# Fitting a minibinder to the loops of an isochorismatase-like protein

How does a small helical protein grip a surface made mostly of loops? This site on an isochorismatase-like domain-containing protein from Pseudomonadota mixes greasy side chains with charged ones and exposed backbone. A binder has to cover the nonpolar parts without stranding polar groups away from water.

Target sequence: MSNRAIIVIDLQNEYWPGGNLPLEGIDAAAANAARVIAHGRENGDLIVNIRHEMPGAPVFVPGSVGVEINKSVAPAQGEPVITKNFPNSFRETSLKDLLDEKGIGEVIVVGAMSHMCVDATVRAANDFGYTTTTIHDACATRELEFNGATVPAAHVQTAMMSALAFFYGEVISTDAFIAR

Starting minibinder, 68 residues: SPMDLSQPPPRYYLNAHRALFPGDRPIDLGIEFLERLLAGLAARDDPDDADVAREARRALAEKRRRRQ

This is the structural model for those sequences.
């Protein structure tokens, strides 16, 4: 029996074509996330789905198609879904209580966005003492802008994954995760 | 409908706008976000929101100019 959880962060329709905030590479990242989830189900891992909502904003609108978890990574019956309003999936949610109740010591993270909710959640999980692993090719992000400088999505991805690998656990590919 | 700014609080929504809609991407949705934030702040009528409201109005004016 596994003491491992797979945390699936914000793979919601807002980030797909037709949503309000489409991400580069979201289909490829979600296909890899689906492989991670399937592997976890086979090993008896806890699958936890995180769903972001922004009440009153014109994105991530509660009840909209945009907040629905994309069909490519749809939760199975009995797999928990936790709604959050902050980037950190632990903040003001039941996530920590759920993980501790289930005796979880290791978390595997997939999802969106690499520079935001993924980053915040991985760091929080690591700071709480969970062994953390981020599956980098099952995460997606976007082009960023600061002070008139644009950073392409691929460079944002590389920088954020490098930062996590420094002190916030392992950062590995889907293939490497499944090969273990 | 106005935003319910009781949780997360107004500063978080302004920060979310900055993160989700930098520059002109997409300009119309960024404008709508700020308009909804300002409507929610007006409905609250809370003097502690003054700085957030001022920042939001400035950001909205800038985005409207860039859309032109």
């Amino acid at each position: 029996m596994s003491n491992r959880a797979i945390i699936v962060i914000d793979l919601q329709n807002e980030y797909w074509p037709g949503g309000n905030l489409p991400l580069e590479g979201i289909d490829a990242a979600a296909a890899n996330a689906a492989r991670v989830i399937a592997h976890g189900r086979e090993n008896g891992d806890l699958i936890v789905n995180i769903r972001h909502e922004m009440p009153g904003a014109p994105v991530f609108v509660p009840g909209s198609v945009g907040v629905e978890i994309n069909k490519s990574v749809a939760p199975a019956q009995g797999e928990p879904v936790i709604t959050k309003n902050f980037p950190n999936s632990f903040r003001e949610t039941s996530l920590k209580d759920l993980l501790d109740e289930k005796g979880i010591g290791e978390v595997i993270v997939v999802g969106a966005m690499s520079h935001m909710c993924v980053d915040a959640t991985v760091r929080a999980a690591n700071d709480f003492g969970y062994t953390t692993t981020t599956i980098h090719d099952a995460c997606a992000t976007r082009e960023l802008e600061f002070n008139g400088a644009t950073v392409p999505a691929a460079h944002v991805q590389t920088a954020m994954m490098s930062a996590l690998a420094f002190f916030y656990g392992e950062v590995i590919s889907t293939d490497a995760f499944i090969a273990r | 409908s106005p935003m319910d700014l009781s949780q997360p609080p107004p500063r978080y929504y302004l920060n979310a706008h900055r993160a989700l809609f930098p520059g002109d991407r997409p300009i119309d949705l960024g404008i709508e976000f700020l308009e909804r934030l300002l409507a929610g702040l007006a409905a609250r009528d809370d003097p502690d929101d003054a700085d957030v409201a001022r920042e939001a109005r400035r950001a909205l004016a800038e985005k409207r100019r860039r859309r032109q």

All the structures here, and every gain or loss in binding, come from computation rather than experiment. Each step mutates the current lead and is compared with it.

## The connecting loop and its neighbours

The first step, D24E, underperforms the starting design by a wide margin in silico. Binder Asp24 sits in the loop between helices 1 and 2 and has no lasting contact with the target, yet with glutamate there the binder cannot be placed reliably. The contacts do not explain why.

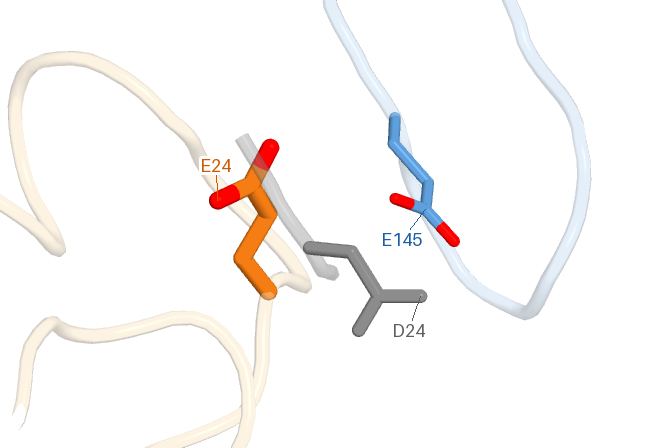
D24E, overlaid on the earlier pose near target Glu145, with the old side chain gray, the new one orange and target residues blue. In every panel, a dashed line is a polar contact in that particular model; some don't hold up in repeat predictions, and the text doesn't count them.

L29A, in helix 2, also underperforms badly. Binder Leu29 rests against target Asn20, Pro58 and Val59, and the alanine version yields no trustworthy model of the complex. A lone methyl group may be too small to fill this spot.

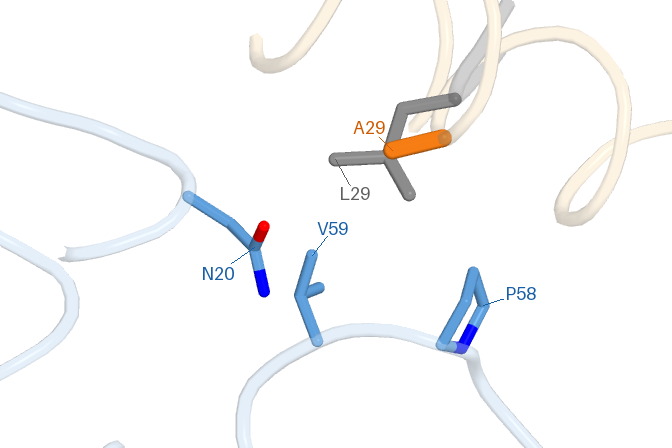
L29A beside target Asn20, Pro58 and Val59.

Together, the loop mutations L5F and P26H outperform the start in silico, and the pair becomes the current lead. Binder position 5 makes no stable target contact before or after, while His26 grazes target Asn20, Leu21 and Arg142, which the proline did not hold. Elsewhere, binder Gln7 gains a hydrogen bond to target Asn85, and binder Arg36 to the backbone of target Ala57. The benefit may be indirect, and neither mutation can claim it alone.

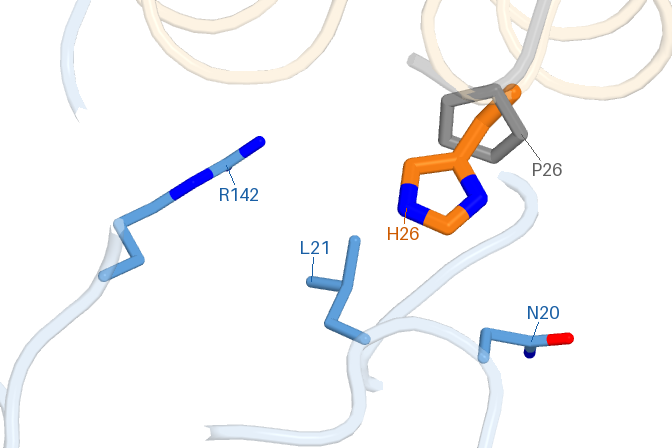
P26H near target Asn20, Leu21 and Arg142.

## Around the target's Arg142 and Glu143

L20R with R25Q underperforms the current lead. In helix 1, binder position 20 trades packing on target Leu21 for contact with target Phe60 and a hydrogen bond to target Tyr15. In the binder's loop, Gln25 hydrogen-bonds to target Arg142 but cannot keep arginine's salt bridge to target Glu143. Either the lost charge pair or the lost nonpolar contact could be responsible.

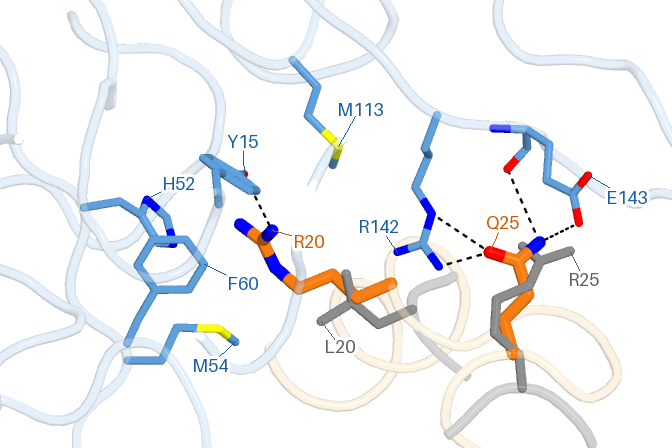
L20R and R25Q among target residues including Tyr15, Phe60, Arg142 and Glu143.

The next step combines L20E and F33H, and it too underperforms in silico. Binder Glu20 stays on target Leu21 and forms a salt bridge with target Arg142, but the bridge from binder Arg25 to target Glu143 disappears. In helix 2, Phe33 covered target Met54, Ala57 and Pro58, whereas the smaller, more polar histidine keeps only Pro58. The new charge pair apparently does not make up for the losses.

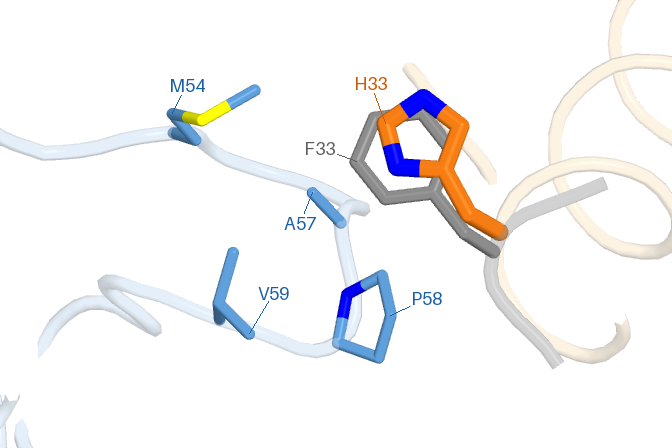
F33H beside target Met54, Ala57, Pro58 and Val59.

Pairing S1T with R25P gives another design that underperforms. The binder's first residue only brushes target Gly56 in either form. Proline at binder position 25 gives up both the salt bridge to target Glu143 and the hydrogen bond to its backbone. That makes it the likelier cause, though the mutations are not tested separately.

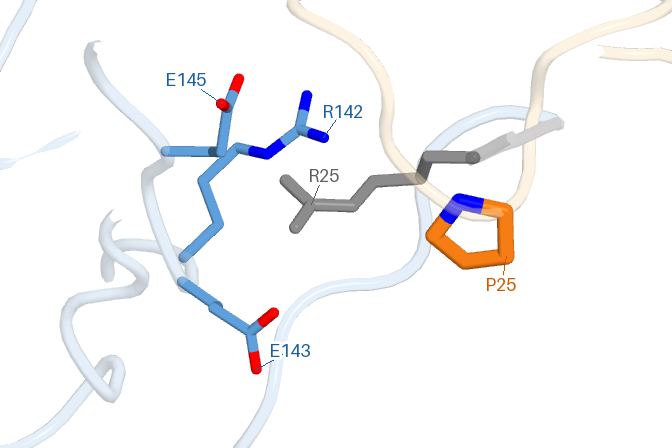
R25P near target Arg142, Glu143 and Glu145.

## The target loops carrying Met54, Pro58 and Phe86

P8F outperforms the current lead in silico and is carried forward. In the binder's N-terminal loop, Pro8 lay against target Phe86 alone, while phenylalanine also reaches target Pro55 and Asn85. Binder Tyr12 settles onto target Met54 and Asn85, and binder Ala16 onto that same methionine, although binder Gln7 loses its contacts. The broad ring seems well suited to spanning neighbouring target loops.

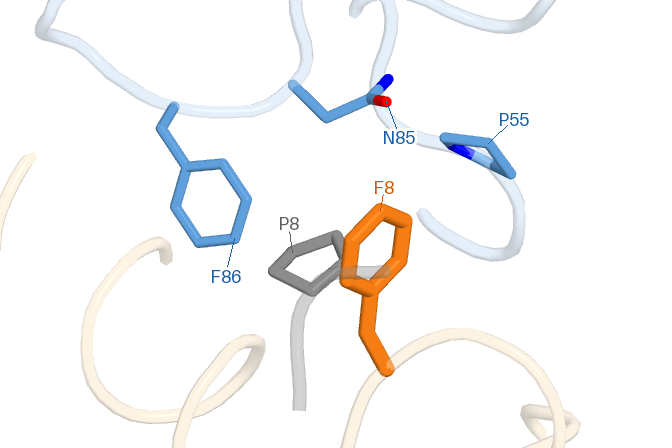
P8F with target Pro55, Asn85 and Phe86.

In helix 1, A16I underperforms heavily. Isoleucine touches target Met54 just as alanine did and finds no new partner, while binder Tyr12 loses its contact with that methionine. A side chain that branches right beside the backbone may sit awkwardly in the helix and crowd its neighbours.

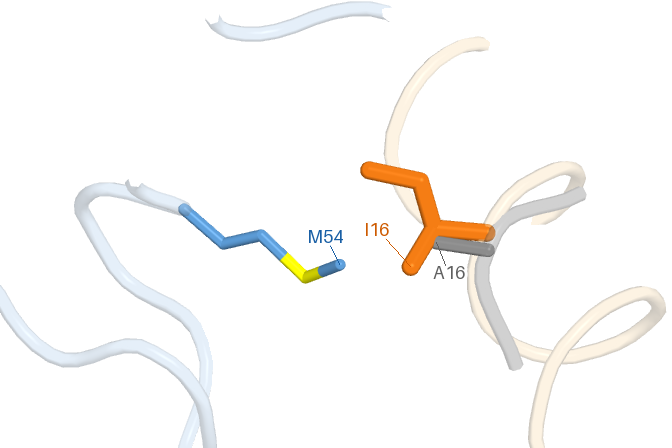
A16I next to target Met54.

L29V comes out about level with the current lead and is not kept. Valine holds on to target Asn20 but lets go of target Pro58 and Val59, and binder Phe33 picks up the Val59 contact. Given the earlier alanine result, this position appears to tolerate some trimming as long as enough nonpolar bulk remains.

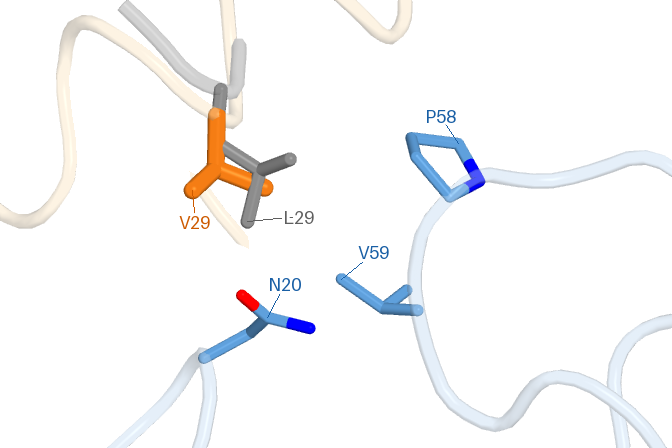
L29V beside target Asn20, Pro58 and Val59.

With A16W, the design outperforms the current lead in silico and replaces it. Alanine reached only target Met54, but tryptophan also lies against target His52, Phe86, Pro87 and Met116, and hydrogen-bonds to the backbone of target Asn85. Binder Tyr12 again loses target Met54, so that loss alone is unlikely to explain the isoleucine result. Shape probably matters: the flat indole extends well away from the helix and brings its own hydrogen-bond donor.

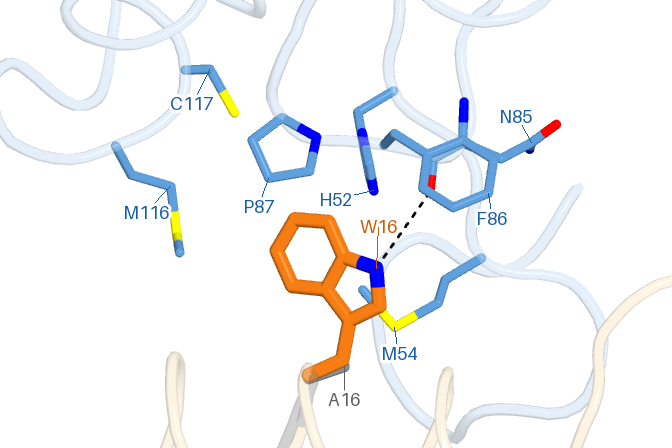
A16W among target residues including His52, Met54, Asn85, Phe86, Pro87 and Met116.

## The binder's aromatic side chains

Y12N underperforms by a large margin. From helix 1, binder Tyr12 lies against target Asn85 and Phe86 and hydrogen-bonds to the Asn85 backbone. Asparagine merely skims Phe86, and binder Trp16 also loses target Met116. Although asparagine can form hydrogen bonds, it presumably lacks the reach and surface to replace tyrosine.

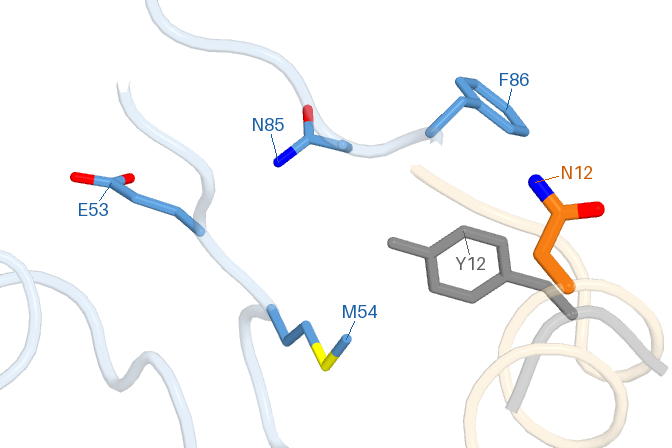
Y12N with target Glu53, Met54, Asn85 and Phe86.

In the connecting loop, F21D underperforms in silico. Binder Phe21 covers target Leu21, whereas aspartate leaves it and makes only glancing contact with target Arg142. The likely cost is a nonpolar contact surrendered with no salt bridge in return.

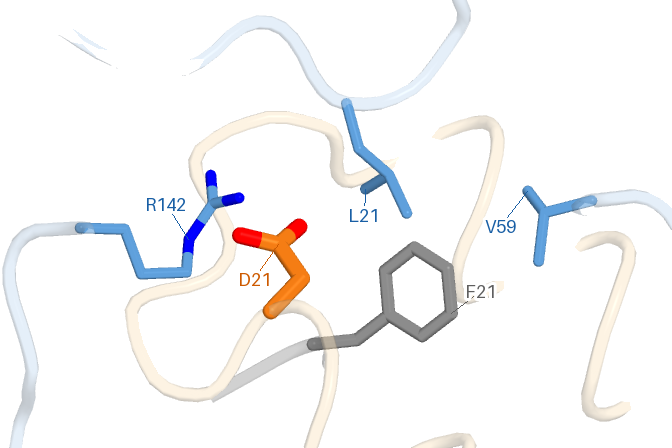
F21D near target Leu21, Val59 and Arg142.

The F8I variant likewise underperforms the current lead. Isoleucine keeps target Asn85 but loses target Pro55 and Phe86, and binder Tyr12 shifts from target Asn85 to target Arg91. Being hydrophobic does not seem to be enough here without the span of the ring.

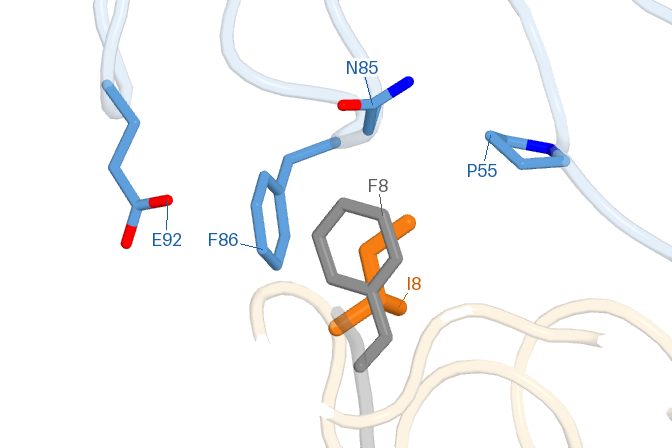
F8I with target Pro55, Asn85, Phe86 and Glu92.

F33M roughly ties in silico, so phenylalanine stays. Methionine retains target Ala57 and Pro58 while dropping target Met54. This suggests that a flexible nonpolar chain can serve about as well as a ring at this point on helix 2.

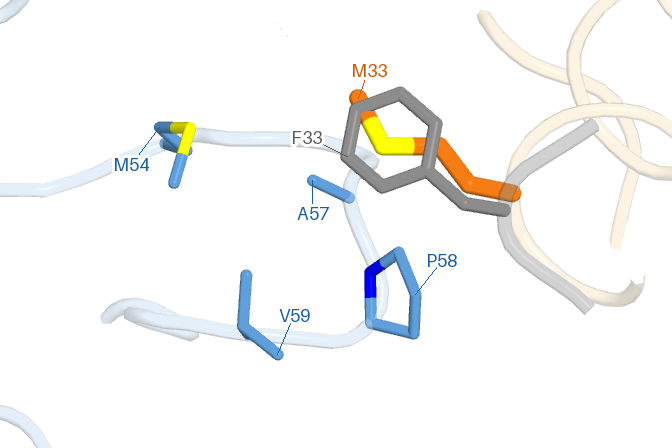
F33M beside target Met54, Ala57, Pro58 and Val59.

Made together, L20Y and H26T underperform. Binder Tyr20 keeps leucine's contacts and adds target Tyr15, Met54, Phe60 and Met113, with a hydrogen bond to Tyr15. However, binder Thr26 only brushes target Leu21, where histidine now packs, and binder Met3 comes away from target Gly56 and Ala57. A wider footprint at one position does not guarantee better predicted binding, and the cost cannot be pinned on either mutation.

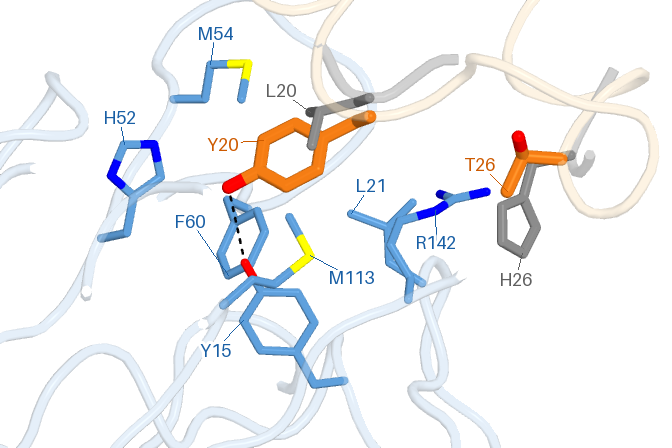
L20Y and H26T among target residues including Tyr15, Leu21, Met54, Phe60, Met113 and Arg142.

F8P, which restores the original proline, underperforms in silico. Proline touches target Asn85 and Phe86 but misses target Pro55. Binder Gln7 regains its contacts, yet binder Tyr12 loses target Asn85 and binder Trp16 loses target Phe86. As with isoleucine at this position, the effects spread, suggesting that Phe8 helps seat helix 1.

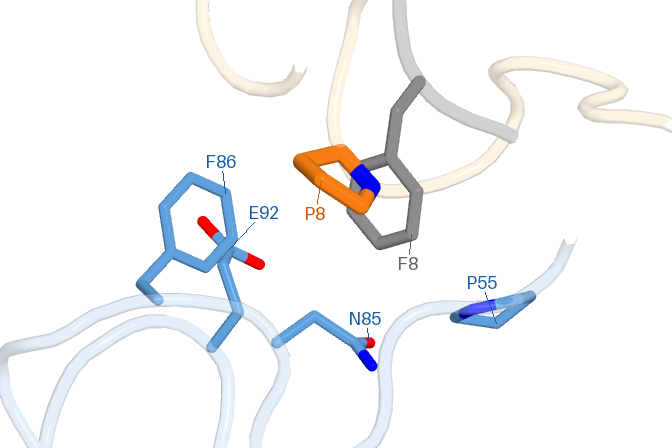
F8P with target Pro55, Asn85, Phe86 and Glu92.

## The whole interface

The best design carries L5F, P8F, A16W and P26H. It far outperforms the start in silico, and its interface is predicted with confidence.

Final sequence: SPMDFSQFPPRYYLNWHRALFPGDRHIDLGIEFLERLLAGLAARDDPDDADVAREARRALAEKRRRRQ

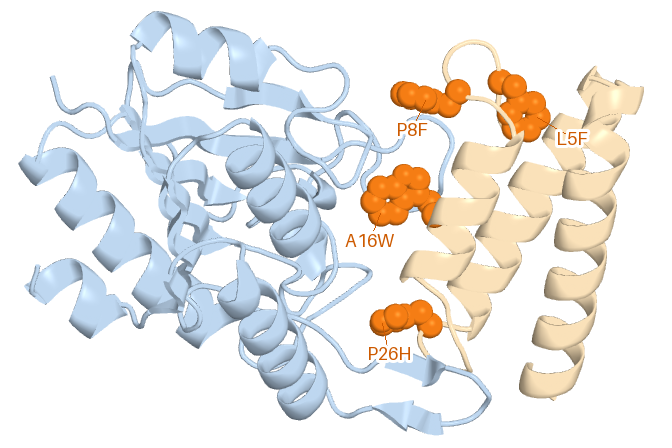
The final complex, with the target pale blue, the binder pale orange and the side chains that differ from the start as orange spheres.

The predictions favor a cluster of aromatic binder residues around target Asn85 and Phe86. Phenylalanine at position 8 reaches across to target Pro55, while tyrosine at 12 and tryptophan at 16 combine broad packing with hydrogen bonds to the target backbone. Proline or isoleucine at 8, asparagine at 12 and isoleucine at 16 are all disfavored.

Along helix 2, the models prefer nonpolar bulk near target Pro58, with some latitude: leucine or valine at 29, but not alanine, and phenylalanine or methionine at 33. Over target Leu21, they favor binder Phe21 rather than aspartate. Leucine at binder position 20, arginine at 25 and histidine at 26 also look worth keeping, though that evidence comes only from paired mutations. Finally, the predictions favor aspartate over glutamate at binder position 24, a reminder that a loop residue can matter without a steady hold on the target.